Student: I want to understand the surface this binder covers before changing anything. The target is a transporter from Ignatzschineria, and the sequence may be only one domain of it. The binder is a nanobody, numbered here sequentially along the chain rather than by an antibody scheme.
Target sequence: MQKVSARNQLVGKVSAIFEGSVNNEVIVTLDNGDELVTVITKQSCSTLDIAIGTKVMAIIKAPWVVLASPDCQWQFSARNQFEGTITSVMEGAVNSTIHFTTSKGLTLCAVVTNESVEGMGLEKGKDILGLVKASSIILATEKH
Starting binder sequence: EVQLVESGGGLVQAGGSLRLSCVASGILDEDSALAWYRQPPGNERDWVATIVEDAPIYADSVKGRFTVSRDNAKNTLYLQMNSLEPEDTATYYCWDQYRSIWGQGTLVTVSS

Computed backbone of the complex, before any changes:
Amino acid sequence: MQKVSARNQLVGKVSAIFEGSVNNEVIVTLDNGDELVTVITKQSCSTLDIAIGTKVMAIIKAPWVVLASPDCQWQFSARNQFEGTITSVMEGAVNSTIHFTTSKGLTLCAVVTNESVEGMGLEKGKDILGLVKASSIILATEKH
Amino acid sequence: EVQLVESGGGLVQAGGSLRLSCVASGILDEDSALAWYRQPPGNERDWVATIVEDAPIYADSVKGRFTVSRDNAKNTLYLQMNSLEPEDTATYYCWDQYRSIWGQGTLVTVSS
Repeated sequence: MQKVSARNQLVGKVSAIFEGSVNNEVIVTLDNGDELVTVITKQSCSTLDIAIGTKVMAIIKAPWVVLASPDCQWQFSARNQFEGTITSVMEGAVNSTIHFTTSKGLTLCAVVTNESVEGMGLEKGKDILGLVKASSIILATEKH
Repeated sequence: EVQLVESGGGLVQAGGSLRLSCVASGILDEDSALAWYRQPPGNERDWVATIVEDAPIYADSVKGRFTVSRDNAKNTLYLQMNSLEPEDTATYYCWDQYRSIWGQGTLVTVSS
């Protein structure tokens, strides 16, 4: 039974930590080999006992995944930029759920408006760039 | 706890075919991404194919030769491998992304 409402629940291990003044940059190597950059407070790192090698779950809500065309003229500040291919588009009343798969086989879920689906021509087989801000990612550790 | 068990590996000549199975001990979620990876001898694990619901996607190296499918009634993920090449030699693993579990692997050896 699912215990977390977010559509992206990505398991991995902490592979690097860069300490800042208020926040730490925590690099997670996901189980499939993709890397994820997160930014969490020093207090949260301490509370969760996060160290190199710690097993974590990265939680990313589907609406927080921004989709961009790979040939877009803009460069993005988001630390996580996943190149992938759309595997499904599931249309809802106002929003569509998009699954895309990276070149290392990680599947991510985005939720975008139906207007964006039409305007960007989002369809199965289209190459896409998924943008996720490092500070938007929640890290969880196992209890005990 | 759900476990994944791969089978169907073996020795085959180049140009041959094999069908791999990955049987889950519990129900496979329709919304979860199910994938095949392979690890060639002495190399890192590489992505082969993923299926999300009934929508497959393939790595370029296997596109047109391999077919991933699932049978929810049997809780089984399949990989049909055709036109096998020696470069396809690897241990093949199935992965349930949602549960974050891997199978034990099944060895495929393609002789020239």
What does the binder meet there?

Tutor: Mostly strands rich in threonine. Binder I57 lies against target T85, T87 and T101, V52 against H99, and A33 against T107. W47 covers T101, K104 and G105, while Y37 touches N32 and hydrogen-bonds to the backbone of K104 and G105. From the third loop (CDR3), W95 rests on D31 and N32, Q97 hydrogen-bonds to the backbone of T107, and S100 meets V11 and hydrogen-bonds to D31. Structures and binding effects alike come from computation; nothing here has been measured in a laboratory.

Student: Start with V52I/E53Q, two neighbours in the second loop (CDR2). V52 touches H99, and E53 only grazes M90. If the binder carried both, would it hold the target more firmly?

Tutor: Yes, more firmly, by prediction, and plainly so. I52 keeps H99 and adds T87, while Q53 makes firm contact with M90. Isoleucine is larger than valine, and glutamine brings no charge to nonpolar M90, which may be why both fit. The pair was tried together, so the credit is shared. Both replacements are carried forward, and this variant becomes the reference.

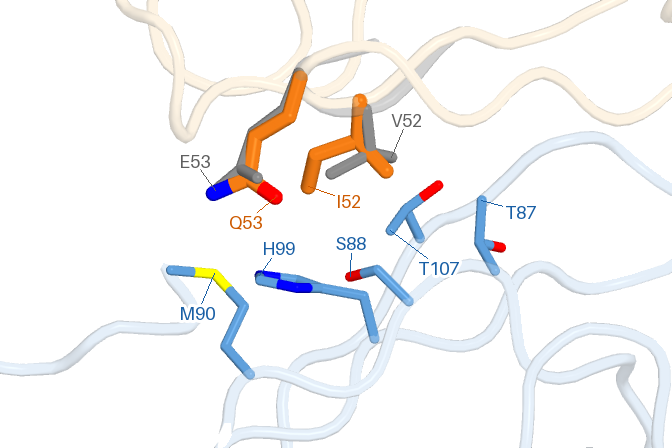
Close-up of V52I/E53Q, with the old side chains in gray, the new ones in orange and target residues T87, S88, M90, H99 and T107 in blue. Throughout, dashed lines are the polar contacts of just the one model drawn; a bond that most other predictions lack is treated as absent in the text.

Student: Next, Y98N/S100R in CDR3. Y98 has only slight contact with target Q2 and Q9. Is this variant expected to keep, gain or lose binding?

Tutor: Likely to lose binding, according to the model, though not drastically. R100 still touches V11 and reaches Q9 and M57, but the hydrogen bond from S100 to target D31 is gone. N98 has no lasting contact, and Q53 lets go of M90. Y37 and W102 pick up contacts with G105 and D31, evidently without making up the difference. Losing the D31 bond may matter most. The reference stays as it was.

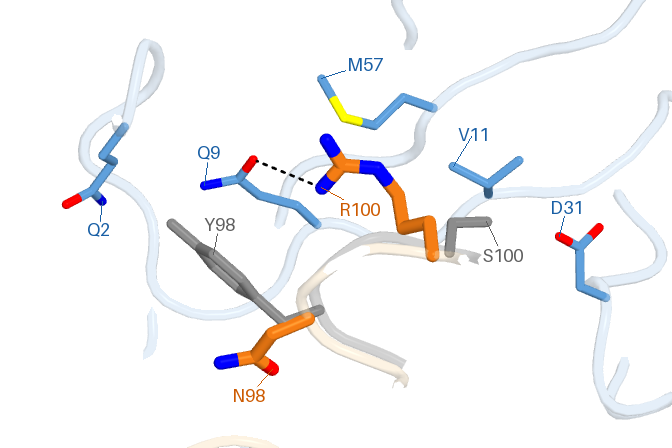
Close-up of Y98N/S100R with target residues Q2, Q9, V11, D31 and M57.

Student: Now I57Q/W95Y. I57 sits among three threonines, and W95 lies on D31 and N32. Positive, negative or null for affinity?

Tutor: Negative, most likely, and the predicted drop is large. Q57 keeps T85 and T101 but loses T87. Y95 loses N32 and retains only a light touch on D31. A polar side chain in place of a greasy one, and a smaller aromatic in place of tryptophan, could each weaken the contact; the pair can't say which weighs more. Neither is kept.

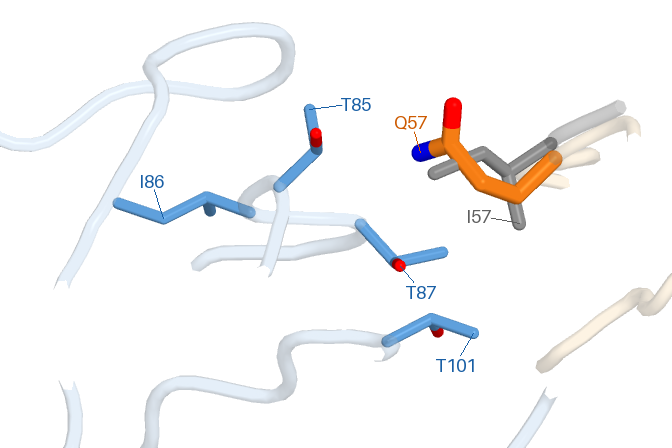
Close-up of I57Q with target residues T85, I86, T87 and T101.

Student: I'd like your view on A55F/Q97K. A55 touches T87 from CDR2, and Q97 is bonded to the backbone of T107. Does the binder stick better?

Tutor: No, it is predicted to bind much worse. The model doesn't settle on a trustworthy placement for this variant, so there are no new contacts to read. Both replacements are bulkier than what they replace, and K97 also brings a positive charge; either might disturb the fit. The reference is unchanged.

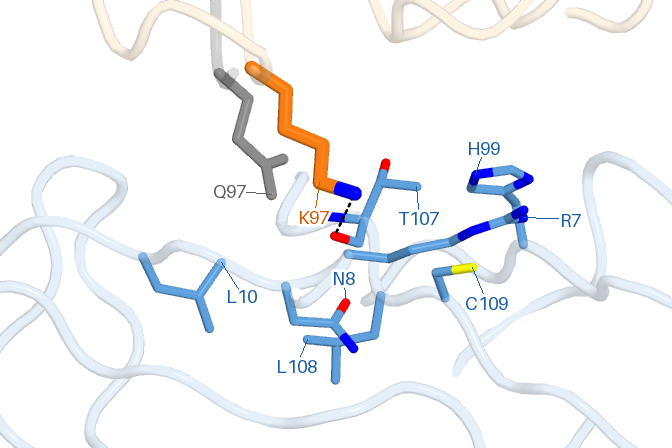
Close-up of Q97K with target residues R7, N8, L10, H99, T107, L108 and C109.

Student: Say we engineer Q97G/Y98K. Gain, loss or no real change?

Tutor: Loss, and a large one in the predictions. The whole binder shifts. G97 has no side chain to reach T107, though its backbone bonds to the backbone there, and K98 now touches T107 as well. The binder's own D31 bonds to target H99, T50 bonds to the backbone of S103, and A33 moves from T107 to T101. Against that, W47 loses T101 and G105. Losing the glutamine side chain may be what unsettles the old arrangement. We return to the reference.

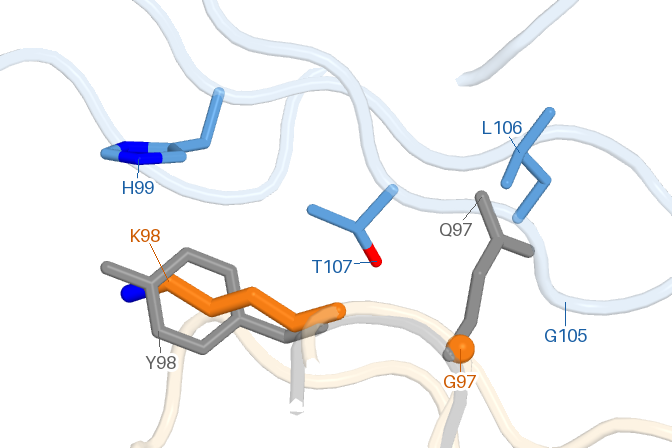
Close-up of Q97G/Y98K, with the earlier binder laid onto the variant's pose and target residues H99, G105, L106 and T107 drawn.

Student: What about Q97F/S100D? Would the binder hold on more firmly with those two?

Tutor: No, far less firmly, as modelled. No reliable pose emerges, so the cause has to be inferred. D100 would place a negative charge where S100 bonds to target D31, which is also negative, and the two should repel. F97 can't supply the hydrogen bond that Q97's side chain makes. Either could be to blame, and both are dropped.

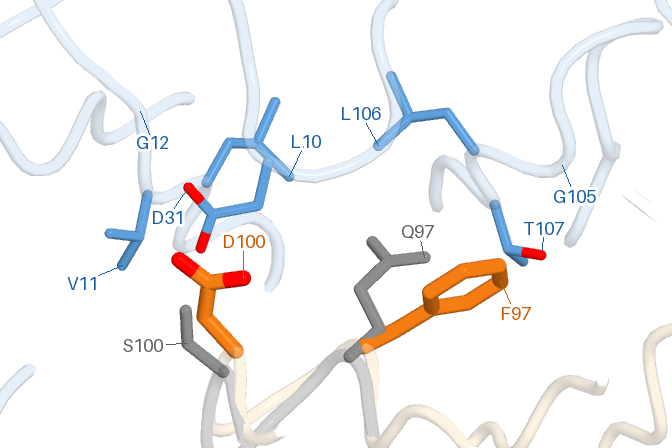
Close-up of Q97F/S100D, laid onto the earlier design's pose, with target residues L10, V11, G12, D31, G105, L106 and T107.

Student: I52V/S100L takes position 52 back to valine. Does that variant keep, gain or lose binding?

Tutor: It is likely to lose binding, with a large predicted drop. V52 still touches T87 and H99, and L100 still touches V11, but the hydrogen bond to D31 disappears. T50 gains T101 and W102 gains D31. Leucine's side chain can't hydrogen-bond, which probably accounts for part of the loss, though the smaller valine may contribute. The reference keeps I52 and S100.

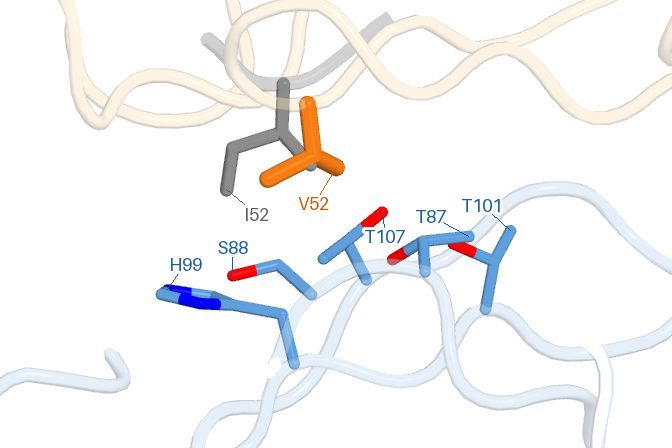
Close-up of I52V with target residues T87, S88, H99, T101 and T107.

Student: Then I52H/Q97L: a ring beside H99, and a greasy side chain at T107. Positive, negative or null?

Tutor: Negative, most likely, and strongly so. The predicted complex has no dependable arrangement. Leucine is close to glutamine in size but can't form its hydrogen bond to T107, a plausible reason for the failure. The histidine was changed alongside it, so its own effect is unknown. Neither goes forward.

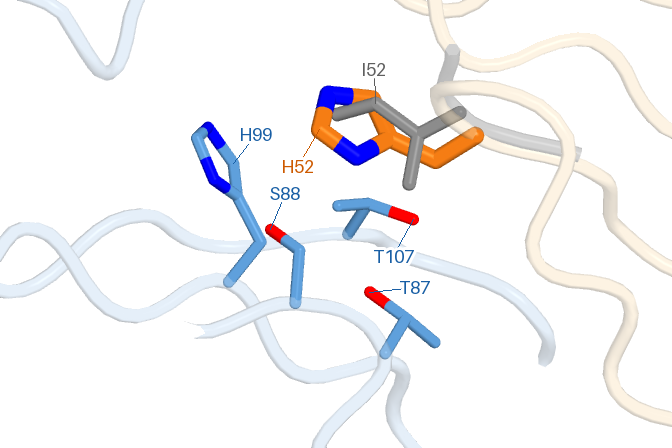
Close-up of I52H with target residues T87, S88, H99 and T107.

Student: Q97N/Y98Q looks gentler, since asparagine has the same amide group as glutamine. Does it improve the binder?

Tutor: No, binding is predicted to get worse, though less severely than in the last variant. N97 keeps both its touch on T107 and the hydrogen bond to that residue's backbone. Q98 retains a slight contact with Q9 but not Q2, and Y37 even gains a bond to the backbone of G105. The contacts don't really explain the loss. The reference stands.

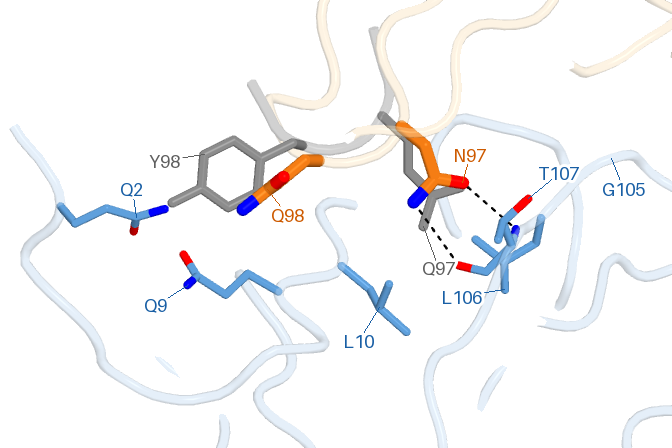
Close-up of Q97N/Y98Q with target residues Q2, Q9, L10, G105, L106 and T107.

Student: Suppose we put in I52S/Q97T, two small polar side chains. Gain, loss or no change?

Tutor: Loss, a large one by the model's estimate, again without a pose worth trusting. S52 is smaller than isoleucine and offers less surface to T87 and H99, while T97 is shorter than glutamine and may not reach T107 in the same way. Which of them does the damage is left open. We keep I52 and Q97.

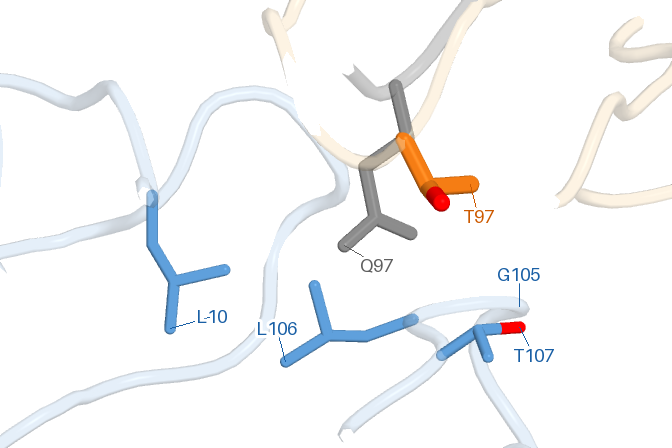
Close-up of Q97T with target residues L10, G105, L106 and T107.

Student: With I57H/S100N, both newcomers can still hydrogen-bond. Would the grip be firmer?

Tutor: No, less firm, the predictions say, by a clear but not extreme margin. H57 still touches T85, T87 and T101. N100 keeps V11 and the bond to D31, and packs against D31 too. The one listed loss is I52's contact with T87. Histidine is more polar than isoleucine, which may suit this spot less well, but the contacts alone hardly account for the result. Both are set aside.

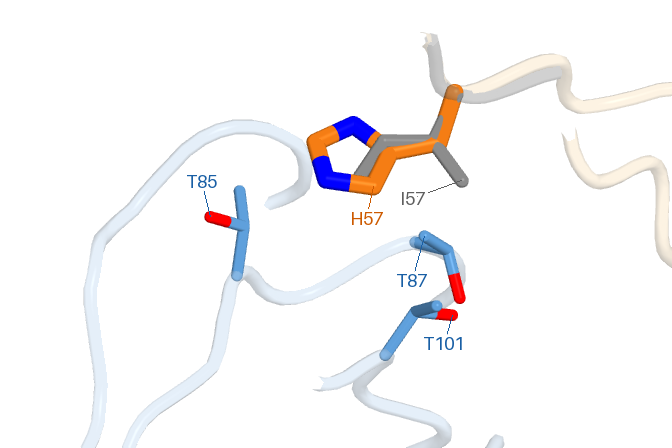
Close-up of I57H with target residues T85, T87 and T101.

Student: A55W/Y98W adds two tryptophans. Is it expected to keep, gain or lose binding?

Tutor: It is expected to lose some. W55 leaves T87 and lies against K124 instead, W98 has only a faint contact with Q9, and Q53 loses M90. The bulk of W55 may be what displaces its neighbours, but the paired change prevents a firm verdict. The reference is retained.

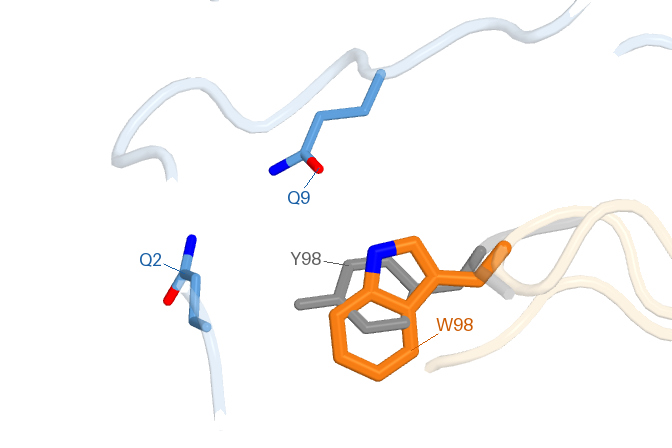
Close-up of Y98W with target residues Q2 and Q9.

Student: Q97K/Y98D sets opposite charges side by side on the binder. Positive, negative or null for affinity?

Tutor: Negative, most likely, with a large predicted penalty. The model can't place this variant with any confidence. Lysine is charged where neutral glutamine bonded to T107, and that may be the trouble, though D98 could share the blame. Neither replacement survives.

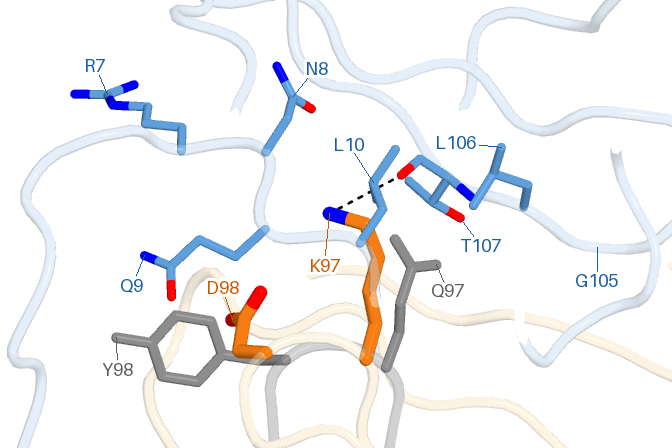
Close-up of Q97K/Y98D with target residues R7, N8, Q9, L10, G105, L106 and T107.

Student: Here is I52E/P56D, two acids in CDR2. P56 only brushes K124. Does the binder stick better?

Tutor: No, it is predicted to bind less well, by a moderate step. E52 hydrogen-bonds to T87 and H99 and still touches H99. D56, however, makes no stable contact, not even with positively charged K124. Elsewhere, Q53 loses M90 and S100 loses its bond to D31. Those losses may outweigh the new bonds. The reference does not change.

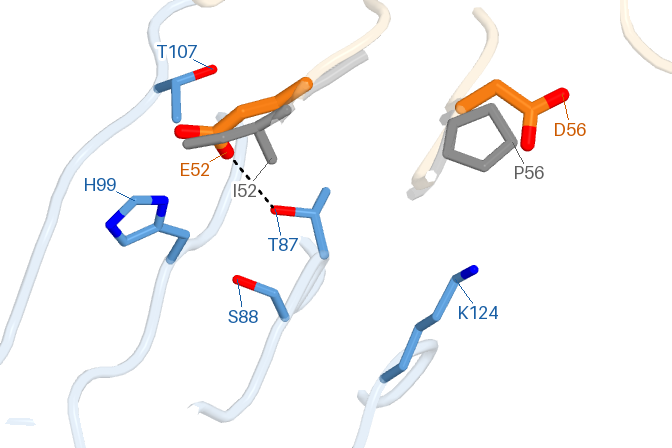
Close-up of I52E/P56D with target residues T87, S88, H99, T107 and K124.

Student: And Q53W/Q97T? Gain, loss or no real change?

Tutor: Loss, and a heavy one as computed. Once more no convincing pose appears. W53 is much larger than the glutamine beside M90, and T97 is shorter than the glutamine at T107, so either could spoil the fit. We go back to Q53 and Q97.

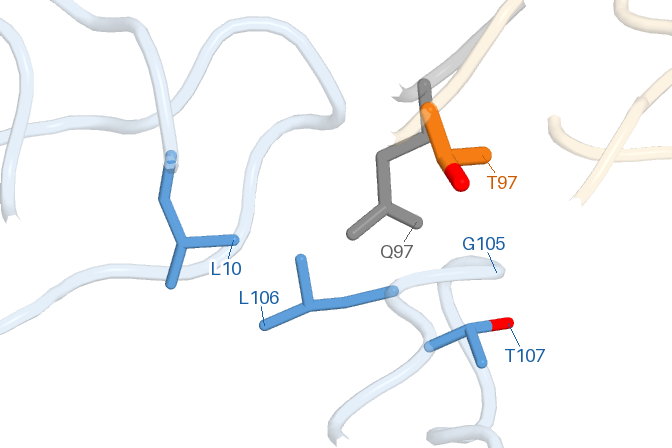
Close-up of Q97T, from the Q53W/Q97T variant, with target residues L10, G105, L106 and T107.

Student: A55D/P56T puts an acid at 55 rather than 56. Would the binder hold on more firmly?

Tutor: Yes, more firmly, the model predicts, by a plain margin. D55 keeps T87, adds S88 and forms a salt bridge with K124. T56 touches K124 only slightly, as P56 did, and I52 gives up T87. The attraction between opposite charges is the likeliest reason, though T56 arrived in the same step and can't be ruled out. Both are carried forward into a new reference.

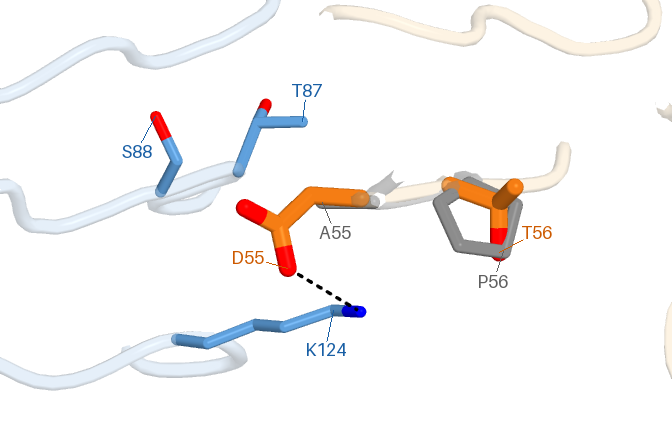
Close-up of A55D/P56T with target residues T87, S88 and K124.

Student: From that reference, T56Q/Q97W. Keep, gain or lose?

Tutor: Likely to lose binding, and by a lot. The model offers no confident placement. W97 is far bulkier than glutamine and lacks its amide, so the bond to the backbone of T107 is probably forfeited. The share due to Q56 is unknown. T56 and Q97 remain.

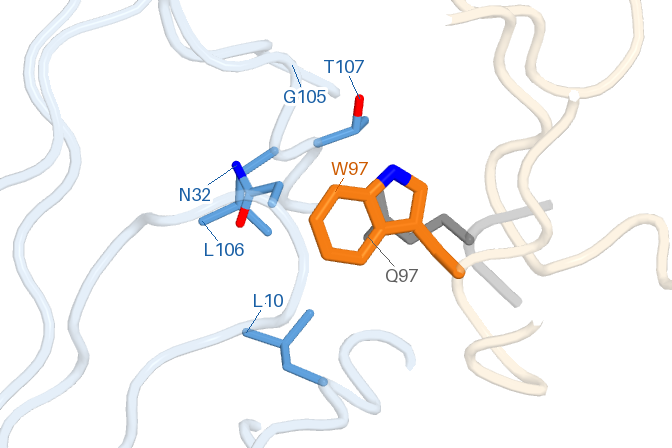
Close-up of Q97W with target residues L10, N32, G105, L106 and T107.

Student: Then T50L/I57F. T50 lies lightly against T101, G105 and T107. Positive, negative or null?

Tutor: Negative, most likely, with another large predicted drop and no reliable pose. Both side chains are bulkier than the originals, and the space beside the threonines may not admit them. The two can't be separated, and the reference is left as it was.

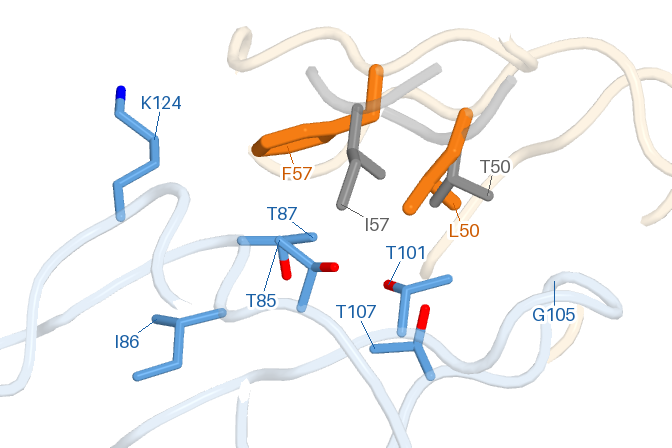
Close-up of T50L/I57F with target residues T85, I86, T87, T101, G105, T107 and K124.

Student: So which design finishes best?

Tutor: The reference that carries V52I/E53Q and A55D/P56T. Its predicted binding is far better than the starting design's, and its modelled interface is a confident one.
Final binder sequence: EVQLVESGGGLVQAGGSLRLSCVASGILDEDSALAWYRQPPGNERDWVATIIQDDTIYADSVKGRFTVSRDNAKNTLYLQMNSLEPEDTATYYCWDQYRSIWGQGTLVTVSS

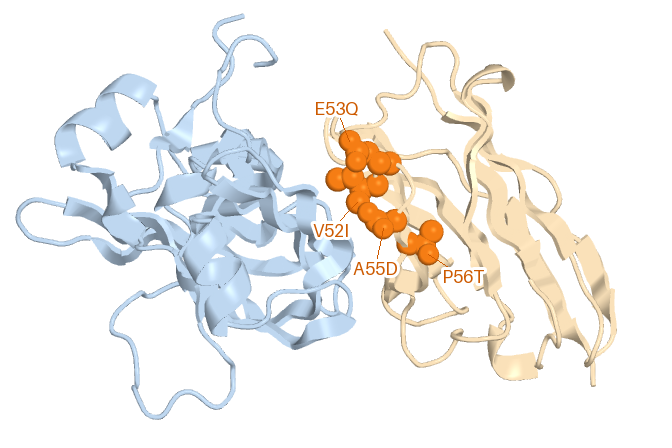
The whole final complex, with the target in pale blue, the binder in pale orange and the side chains that differ from the start as orange spheres.

Student: What does this target want from a binder?

Tutor: The predictions favor glutamine at 97, with its side chain bonded to the backbone of T107. Lysine, glycine, phenylalanine, leucine, asparagine, threonine and tryptophan all appear in losing variants, always beside another change. Even asparagine, which keeps the contacts, comes with a loss.

At 57, isoleucine among the threonines is favored over glutamine, histidine and phenylalanine. At 52, isoleucine does better than valine in both directions tried, and histidine, serine and glutamate also fall short, though every one of these tests was paired. Neutral glutamine suits 53, next to M90.

Position 55 is the place for a negative charge, facing K124; bulky aromatics there accompany losses. At 100, a small serine that bonds to target D31 is favored. Avoid aspartate, which should be repelled, and be wary of arginine and leucine, which lose that bond. Asparagine keeps it and still comes with a loss.

W95 looks worth keeping, on the strength of one paired test. A33, Y37 and W47 hold steady contacts in the final model but were never varied. Positions 56 and 98 touch the target only lightly, and their own effects remain unresolved.